The target was a DUF3841 domain-containing protein from Bacillaceae.

Target sequence: MPIYFTNQAIEVVNQLNKTGYLTGKAEFVDIDFLPSYRWMIEQMGKRLNHNGSYPIWLWTTKPNLQSEGHFNKGTKAVCLTVEIPENQILFSDFSAWHCVLNNGFCPMTEEEDTLFDDGKLTITKEQSWERIFDLAKLQNSEMWNNGVQIVQGVTPIIQKEQIVNIEYFIAK

Starting minibinder: MEFFSPLIRLYLRRIRRRVKKLNDDDDDDDDDDFEIISIEVTVEDTKGGFSKIILKFYVKSKNGNFSFEIVVGAQ

In silico complex, binder last:
Amino acid sequence: MPIYFTNQAIEVVNQLNKTGYLTGKAEFVDIDFLPSYRWMIEQMGKRLNHNGSYPIWLWTTKPNLQSEGHFNKGTKAVCLTVEIPENQILFSDFSAWHCVLNNGFCPMTEEEDTLFDDGKLTITKEQSWERIFDLAKLQNSEMWNNGVQIVQGVTPIIQKEQIVNIEYFIAK
Amino acid sequence: MEFFSPLIRLYLRRIRRRVKKLNDDDDDDDDDDFEIISIEVTVEDTKGGFSKIILKFYVKSKNGNFSFEIVVGAQ
């Protein structure tokens, strides 16, 4: 069973003990990110056959818990190590996801980006965002090839029994 | 910021196009150069507790200075 990592606020531990599962929650989403999250929820519905849940974000490699940027400084948090079947996760390129988050076109080449800027393409900005899920195509592209592709995932639910480790930390 | 290299490259190319339009010159890359004066990193607290990172690039070019922002979502 593949292993993934998710950072959560410490309150999730109490919820897991009470209900036996974790779902994504709107209250954790910045208002500026809501349009991008609604788009991702729609993609999860189409590709994972799941109804309307906010994403739980996953890393494929363990994050550096001493890095800034996980949560507001001083937040008590946990890194959950989870076992989840791959077919329950929608993977995307972390860099290309920021085209969605910043409401911008996701080009495959510099020429394509120029043509989009000039209004000469029929592909829409939103249609270009689906490219973030085609990891192999992005890794083979000159635009997105970084030598090392950073992969993220989203899943609608984690069962308590899927959690194989809990590491406590305080966000920096 | 190595994991953001492709995103940063994309935005740098978009800046170069903007600088070319400001210079009204399509064919001389040497004159279309720009300089990043500074990068301002702001970490904003959010209602949900996740960090929100804003990178603001201050750019100097031959015919004008400008800035642009990239928002990075913390997870």

All structures here were predicted, and each binding outcome was computed from the modelled interface rather than measured.

The first design had lysine in place of Arg9, threonine in place of Val71 and leucine in place of Val72 on the binder, and predicted binding was essentially unchanged. On the binder's third strand, Thr71 sat against target Phe33 and kept valine's backbone hydrogen bond to target Asn102, as might be expected of two similarly shaped side chains. Leu72 leaned further onto target His98, while Lys9 gave up only glancing contacts. The starting sequence remained the working design.

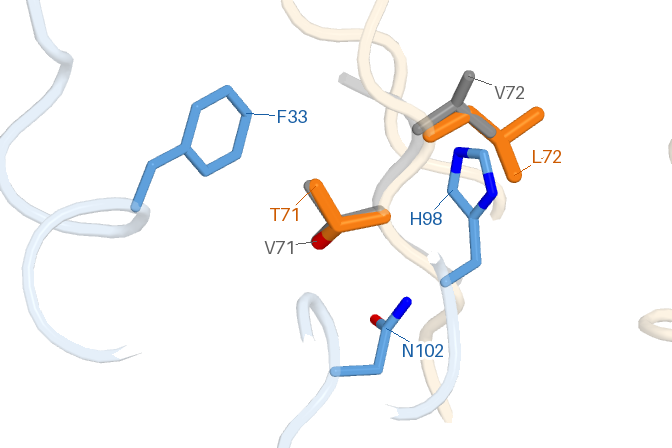
Threonine in place of Val71 and leucine in place of Val72 near target Phe33, His98 and Asn102, with old side chains gray, new ones orange and target residues blue. Each close-up shows one of several predicted models, with close polar atoms joined by dashes; a bond that most other predictions lack is treated as absent in the text.

Valine in place of Leu10 with phenylalanine in place of Arg13 improved predicted binding. Both sat on the binder's helix. Val10 no longer reached target Asp113 but stayed on the hydrophobic patch of target Pro107, Met143 and Trp144. Phe13 gave up a salt bridge to target Glu110 and lay against both Glu110 and Asp113. A ring covering the carbon portions of those side chains may have been worth more than an exposed ion pair, though neither swap was tested alone. This became the working design.

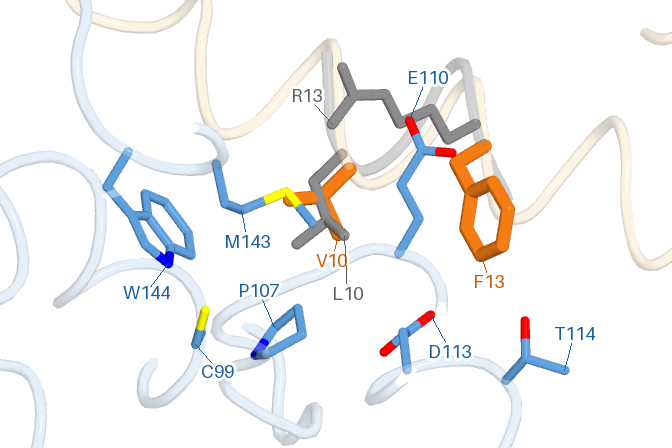
Valine in place of Leu10 and phenylalanine in place of Arg13, with target Pro107, Glu110, Asp113, Met143 and Trp144.

With lysine in place of Arg17, threonine in place of Lys21 and valine in place of Phe50, predicted binding stayed level. Lys17 preserved the salt bridges to target Asp113 and Asp117, and Val50 still met target Phe71. Thr21 lost the bridges to target Asp117 and Asp118, suggesting that those from position 21 were dispensable. The swaps were not kept.

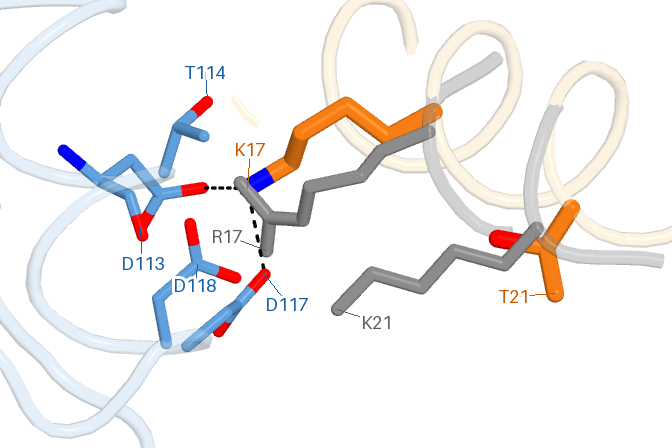
Lysine in place of Arg17 and threonine in place of Lys21, with target Asp113, Thr114, Asp117 and Asp118.

Aspartate in place of Pro6 plus glutamate in place of Arg17 sharply reduced predicted binding. Asp6 retained proline's contacts with target Trp144 and Asn146 and added a hydrogen bond. Glu17, however, lost both salt bridges and merely grazed target Thr114. A negative charge facing target Asp113 and Asp117 was the likelier problem, and the design was dropped.

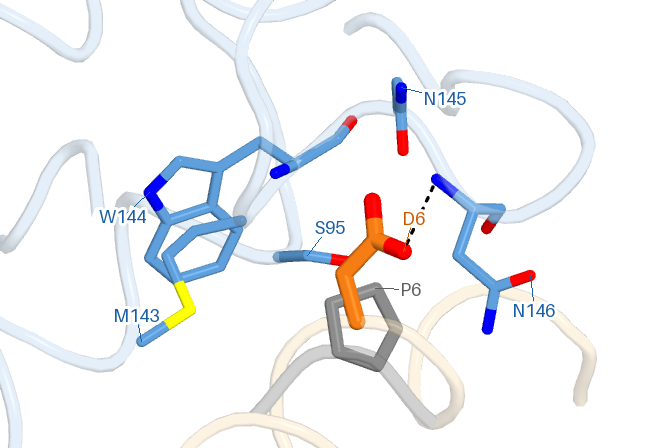
Aspartate in place of Pro6, with target Trp144 and Asn146.

Leucine in place of Phe3 and arginine in place of Val10 were expected to hurt badly. Leu3 made the same contacts as before, with target Ser95 and Ile150. Arg10 left target Trp144, paired with target Asp113 and bonded to the backbone of target Phe105, while binder Arg14 lost its own bond there. The two arginines may have competed for one site. Neither swap was retained.

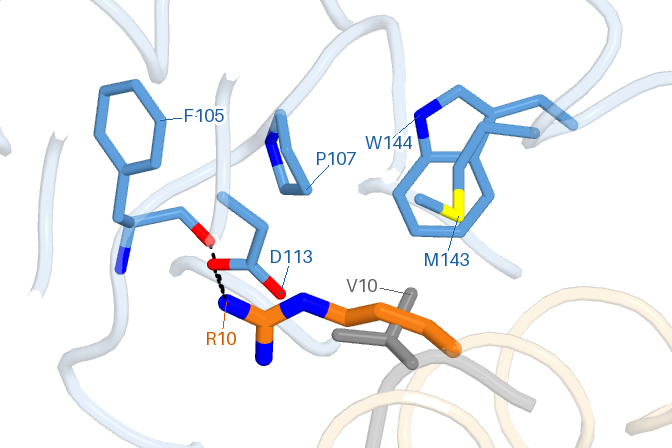
Arginine in place of Val10, with target Phe105, Pro107, Asp113 and Met143.

Predicted binding was reduced by histidine in place of Val72 together with glycine in place of Gln75. The binder's terminal glutamine had nestled among target Trp57, Trp59 and Phe94, hydrogen bonding to target Gln152 and, through its backbone, to target Tyr37 and Trp97. Glycine only brushed Trp59. His72 gained contact with target Phe94 and His98, apparently too little to offset the vacated aromatic pocket, and the working design stood.

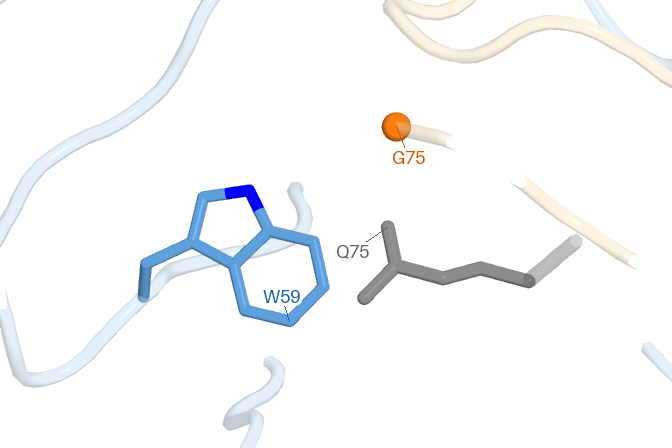
Glycine in place of Gln75 near target Trp59, with the old binder overlaid on the new pose.

The next design carried threonine in place of Ser5, serine in place of Arg17 and alanine in place of Gly48, and predicted binding fell steeply. Position 5 had hardly engaged the target, and Ala48 added contacts with target Phe28 and Val29. Ser17 still bonded to target Thr114 but, being short and neutral, lost target Asp113 and Asp117, which probably explained much of the drop. The design was set aside.

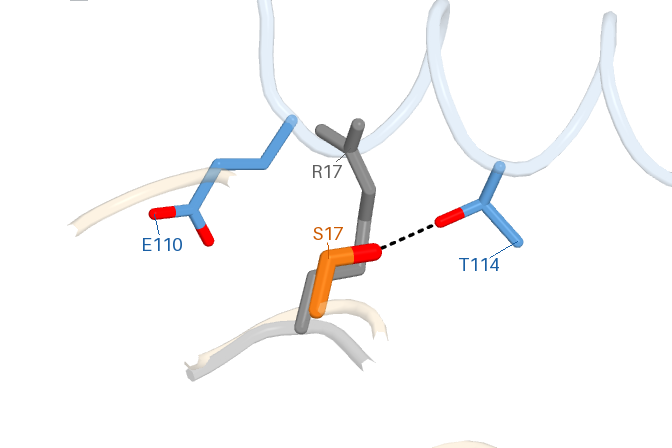
Serine in place of Arg17 near target Glu110 and Thr114, with the old binder overlaid on the new pose.

Histidine in place of Phe13 and tyrosine in place of Phe50 left predicted binding unchanged. His13 covered target Glu110 and Asp113 as phenylalanine had, adding hydrogen bonds to the Glu110 backbone and target Thr114. Tyr50 kept the contact with target Phe71. Surface hydrogen bonds compete with water, which may be why the extra ones brought no gain. Neither swap went forward.

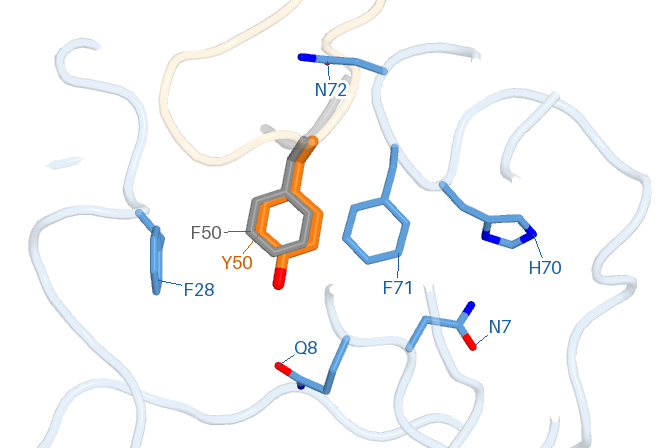
Tyrosine in place of Phe50, with target Phe28, His70, Phe71 and Asn72.

Proline in place of Arg9 with phenylalanine in place of Val71 was expected to hurt. In the working design, Arg9 bonded to the backbone of target Glu142, Met143 and Asn145; proline made no lasting contact and may also have strained the helix, since it lacks an amide hydrogen. Phe71 spread beyond target Phe33 onto Asp32, Leu101 and Asn102, but the broader footprint did not rescue the design, which was discarded.

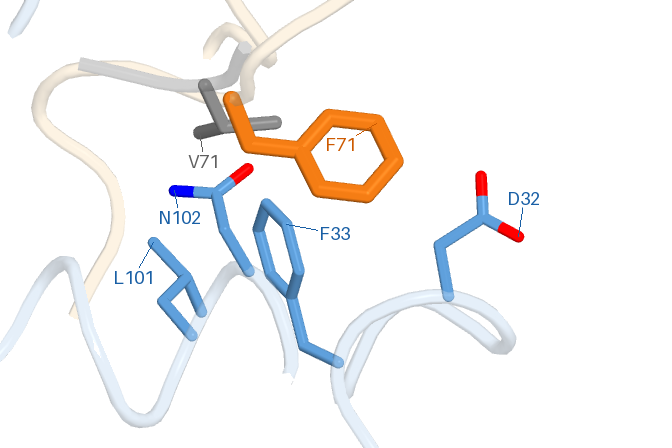
Phenylalanine in place of Val71, with target Asp32, Phe33, Leu101 and Asn102.

A design with leucine in place of Phe3, tryptophan in place of Arg17 and glutamate in place of Asp45 was predicted to bind about as well as the working design. Trp17 formed no salt bridges, yet lay along target Thr114 and Asp117 and hydrogen bonded to the latter, so reaching Asp117 with a donor may have mattered more than charge. Glu45 added a bond to target Asn72. Leu3 again kept its contacts, pointing to Arg10 as the likelier culprit in their earlier pairing. None of the three was adopted.

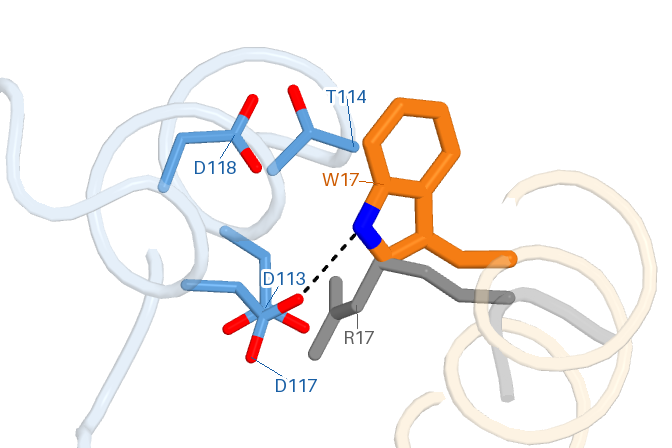
Tryptophan in place of Arg17, with target Asp113, Thr114, Asp117 and Asp118.

Glutamate in place of Pro6 and tryptophan in place of Arg14 greatly reduced predicted binding. Arg14 had tied the helix to target Asp113 and the backbone of target Phe105. Trp14 did neither, settling against target Cys99, Asn102 and Gly104, while Glu6 moved from target Trp144 and Asn146 to Ser95 and Ile150. The binder as a whole had shifted, and the swaps were rejected.

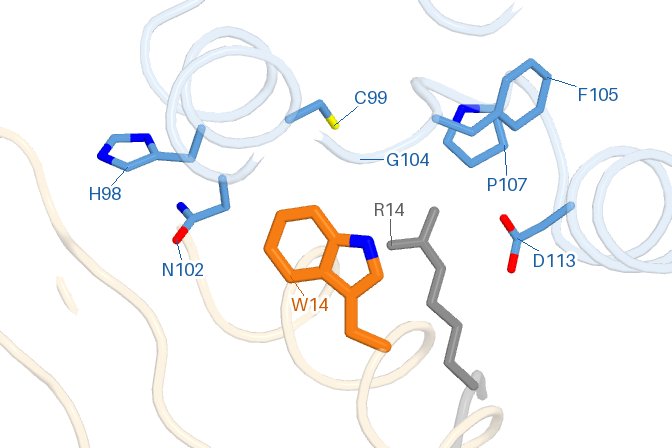
Tryptophan in place of Arg14, with target Cys99, Asn102, Gly104, Phe105 and Asp113.

With leucine in place of Glu2 and glutamate in place of Arg14, predicted binding was strongly reduced. Neither new residue held on to the target, so position 2 lost its backbone bond to target Asn146 and position 14 lost both partners. Glu14 was plausibly repelled by target Asp113. The working design was left as it was.

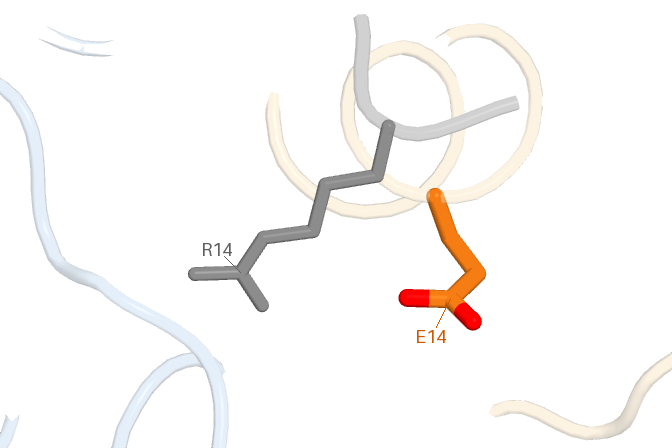
Glutamate in place of Arg14, with the old binder overlaid on the new pose and no target residue near enough to draw.

Lysine in place of Arg14, glycine in place of Val43 and glutamate in place of Ser51 were together expected to hurt severely. Lys14 kept the salt bridge to target Asp113 but missed the backbone of target Phe105, hinting that arginine's forked head was needed to hold both. Glu51 also lost serine's bond to the backbone of target Gly69, and Gly43, though out of contact, may have loosened the binder's first strand. The causes could not be separated, and all three were dropped.

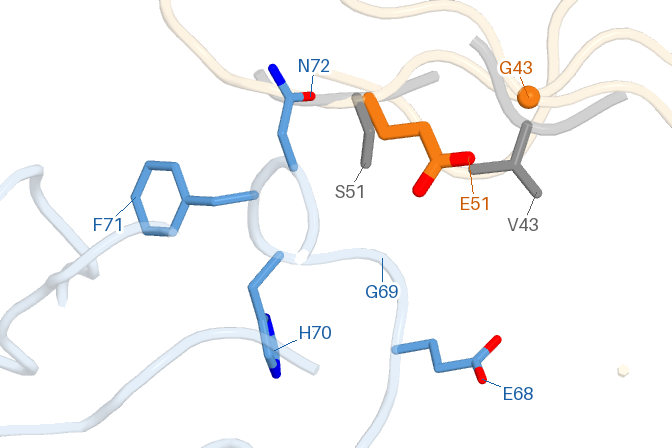
Glutamate in place of Ser51 and glycine in place of Val43, with target Glu68 through Asn72.

Glutamine in place of Arg9 plus isoleucine in place of Arg14 brought a large reduction in predicted binding. Gln9 kept one of arginine's backbone partners, target Met143, and touched target Trp144. Ile14, with no polar group to offer, found no stable partner, and the binder slid into another pose. This design was also abandoned.

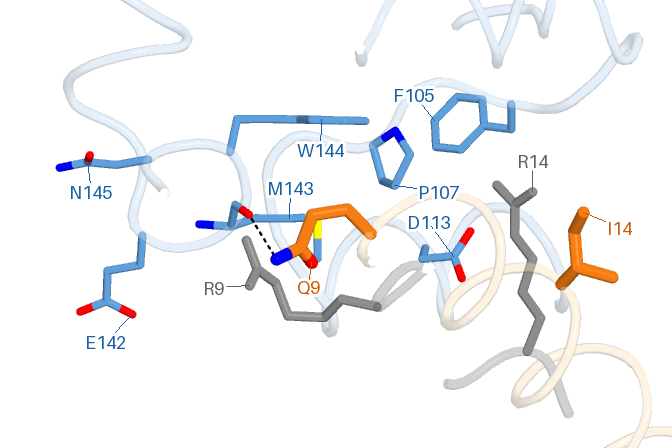
Glutamine in place of Arg9 and isoleucine in place of Arg14, with target Phe105, Asp113, Met143 and Trp144.

Leucine in place of Arg14 with methionine in place of Gln75 cut predicted binding heavily. Leu14 disengaged and the pose moved again. Met75 retained only target Trp59 from the aromatic pocket and none of glutamine's hydrogen bonds. Two likely anchors had been disturbed at once, and neither swap was kept.

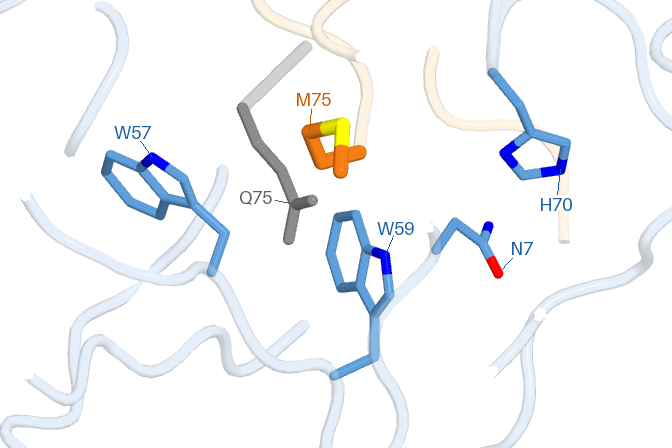
Methionine in place of Gln75 near target Trp57 and Trp59, with the old binder overlaid on the new pose.

Predicted binding was reduced with glutamine in place of Phe50, leucine in place of Ser51 and phenylalanine in place of Gln75. Gln50 left target Phe71 for Phe33 and Tyr37, and Leu51 traded a hydrogen bond for nonpolar contact with target Gly69 and Phe71. Phe75 touched all three pocket aromatics but lost glutamine's hydrogen bonds, suggesting that filling the pocket was not enough, although the other swaps may have contributed. The working design stayed in place.

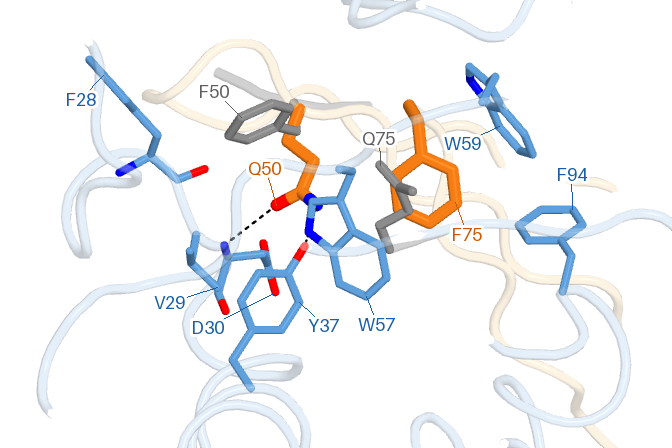
Phenylalanine in place of Gln75 and glutamine in place of Phe50 near target Tyr37, Trp57, Trp59 and Phe94, with the old binder overlaid on the new pose.

Leucine in place of Val10, alanine in place of Gly48 and arginine in place of Phe50 were expected to help. Leu10, the starting residue restored, rested on target Pro107 and Met143. Ala48 put a methyl group against target Phe28 and Val29, where glycine had only skimmed Phe28. Arg50 stayed against target Phe71, possibly as a cation–π pair, and nearby binder Val43 and Asp45 picked up target Glu68 and Lys73, respectively. A better seated loop was a plausible explanation, but no swap was isolated, and Ala48 had also appeared in a design that fared much worse. All three were carried forward.

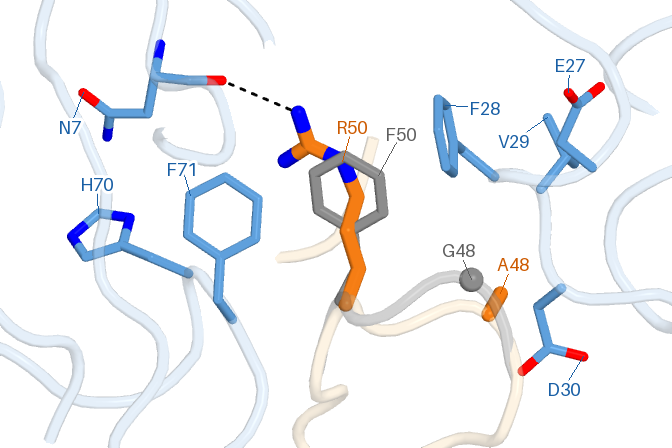
Arginine in place of Phe50 and alanine in place of Gly48, with target Phe28, Val29 and Phe71.

That design was the best overall, with a confidently modelled interface and predicted binding greatly improved over the start. Its net swaps were phenylalanine in place of Arg13, alanine in place of Gly48 and arginine in place of Phe50.

Final sequence: MEFFSPLIRLYLFRIRRRVKKLNDDDDDDDDDDFEIISIEVTVEDTKAGRSKIILKFYVKSKNGNFSFEIVVGAQ

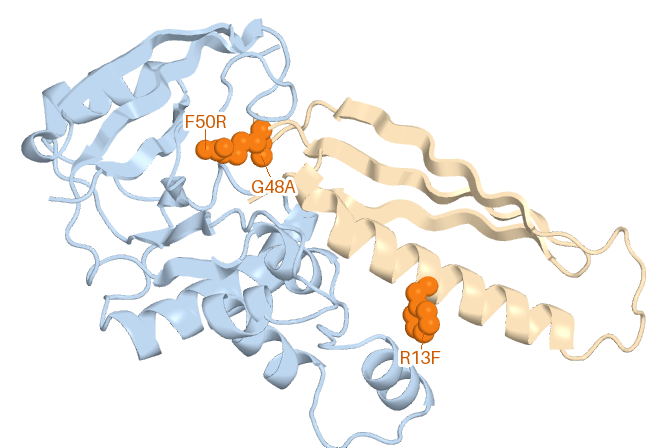
The final complex, with the target pale blue, the binder pale orange and side chains that differ from the start as orange spheres.

The predictions favored a binder helix that met the target's acidic patch with long hydrogen bond donors. The clearest case was Arg14, spanning target Asp113 and the Phe105 backbone: every design that replaced it fared much worse, though always alongside other swaps. Binder position 17 accepted arginine, lysine or tryptophan, all of which reached target Asp117. Leucine or valine suited position 10, against target Pro107 and Met143, and phenylalanine or histidine suited position 13.

Outside the helix, the predictions favored binder Gln75, which combined aromatic contact with hydrogen bonding, and a loop with Ala48 against target Phe28, serine at 51 and a residue at 50 that stayed on target Phe71, arginine being one of several that did. They argued against acidic or short residues at binder position 17, arginine at 10, proline at 9, and giving up either Arg14 or Gln75.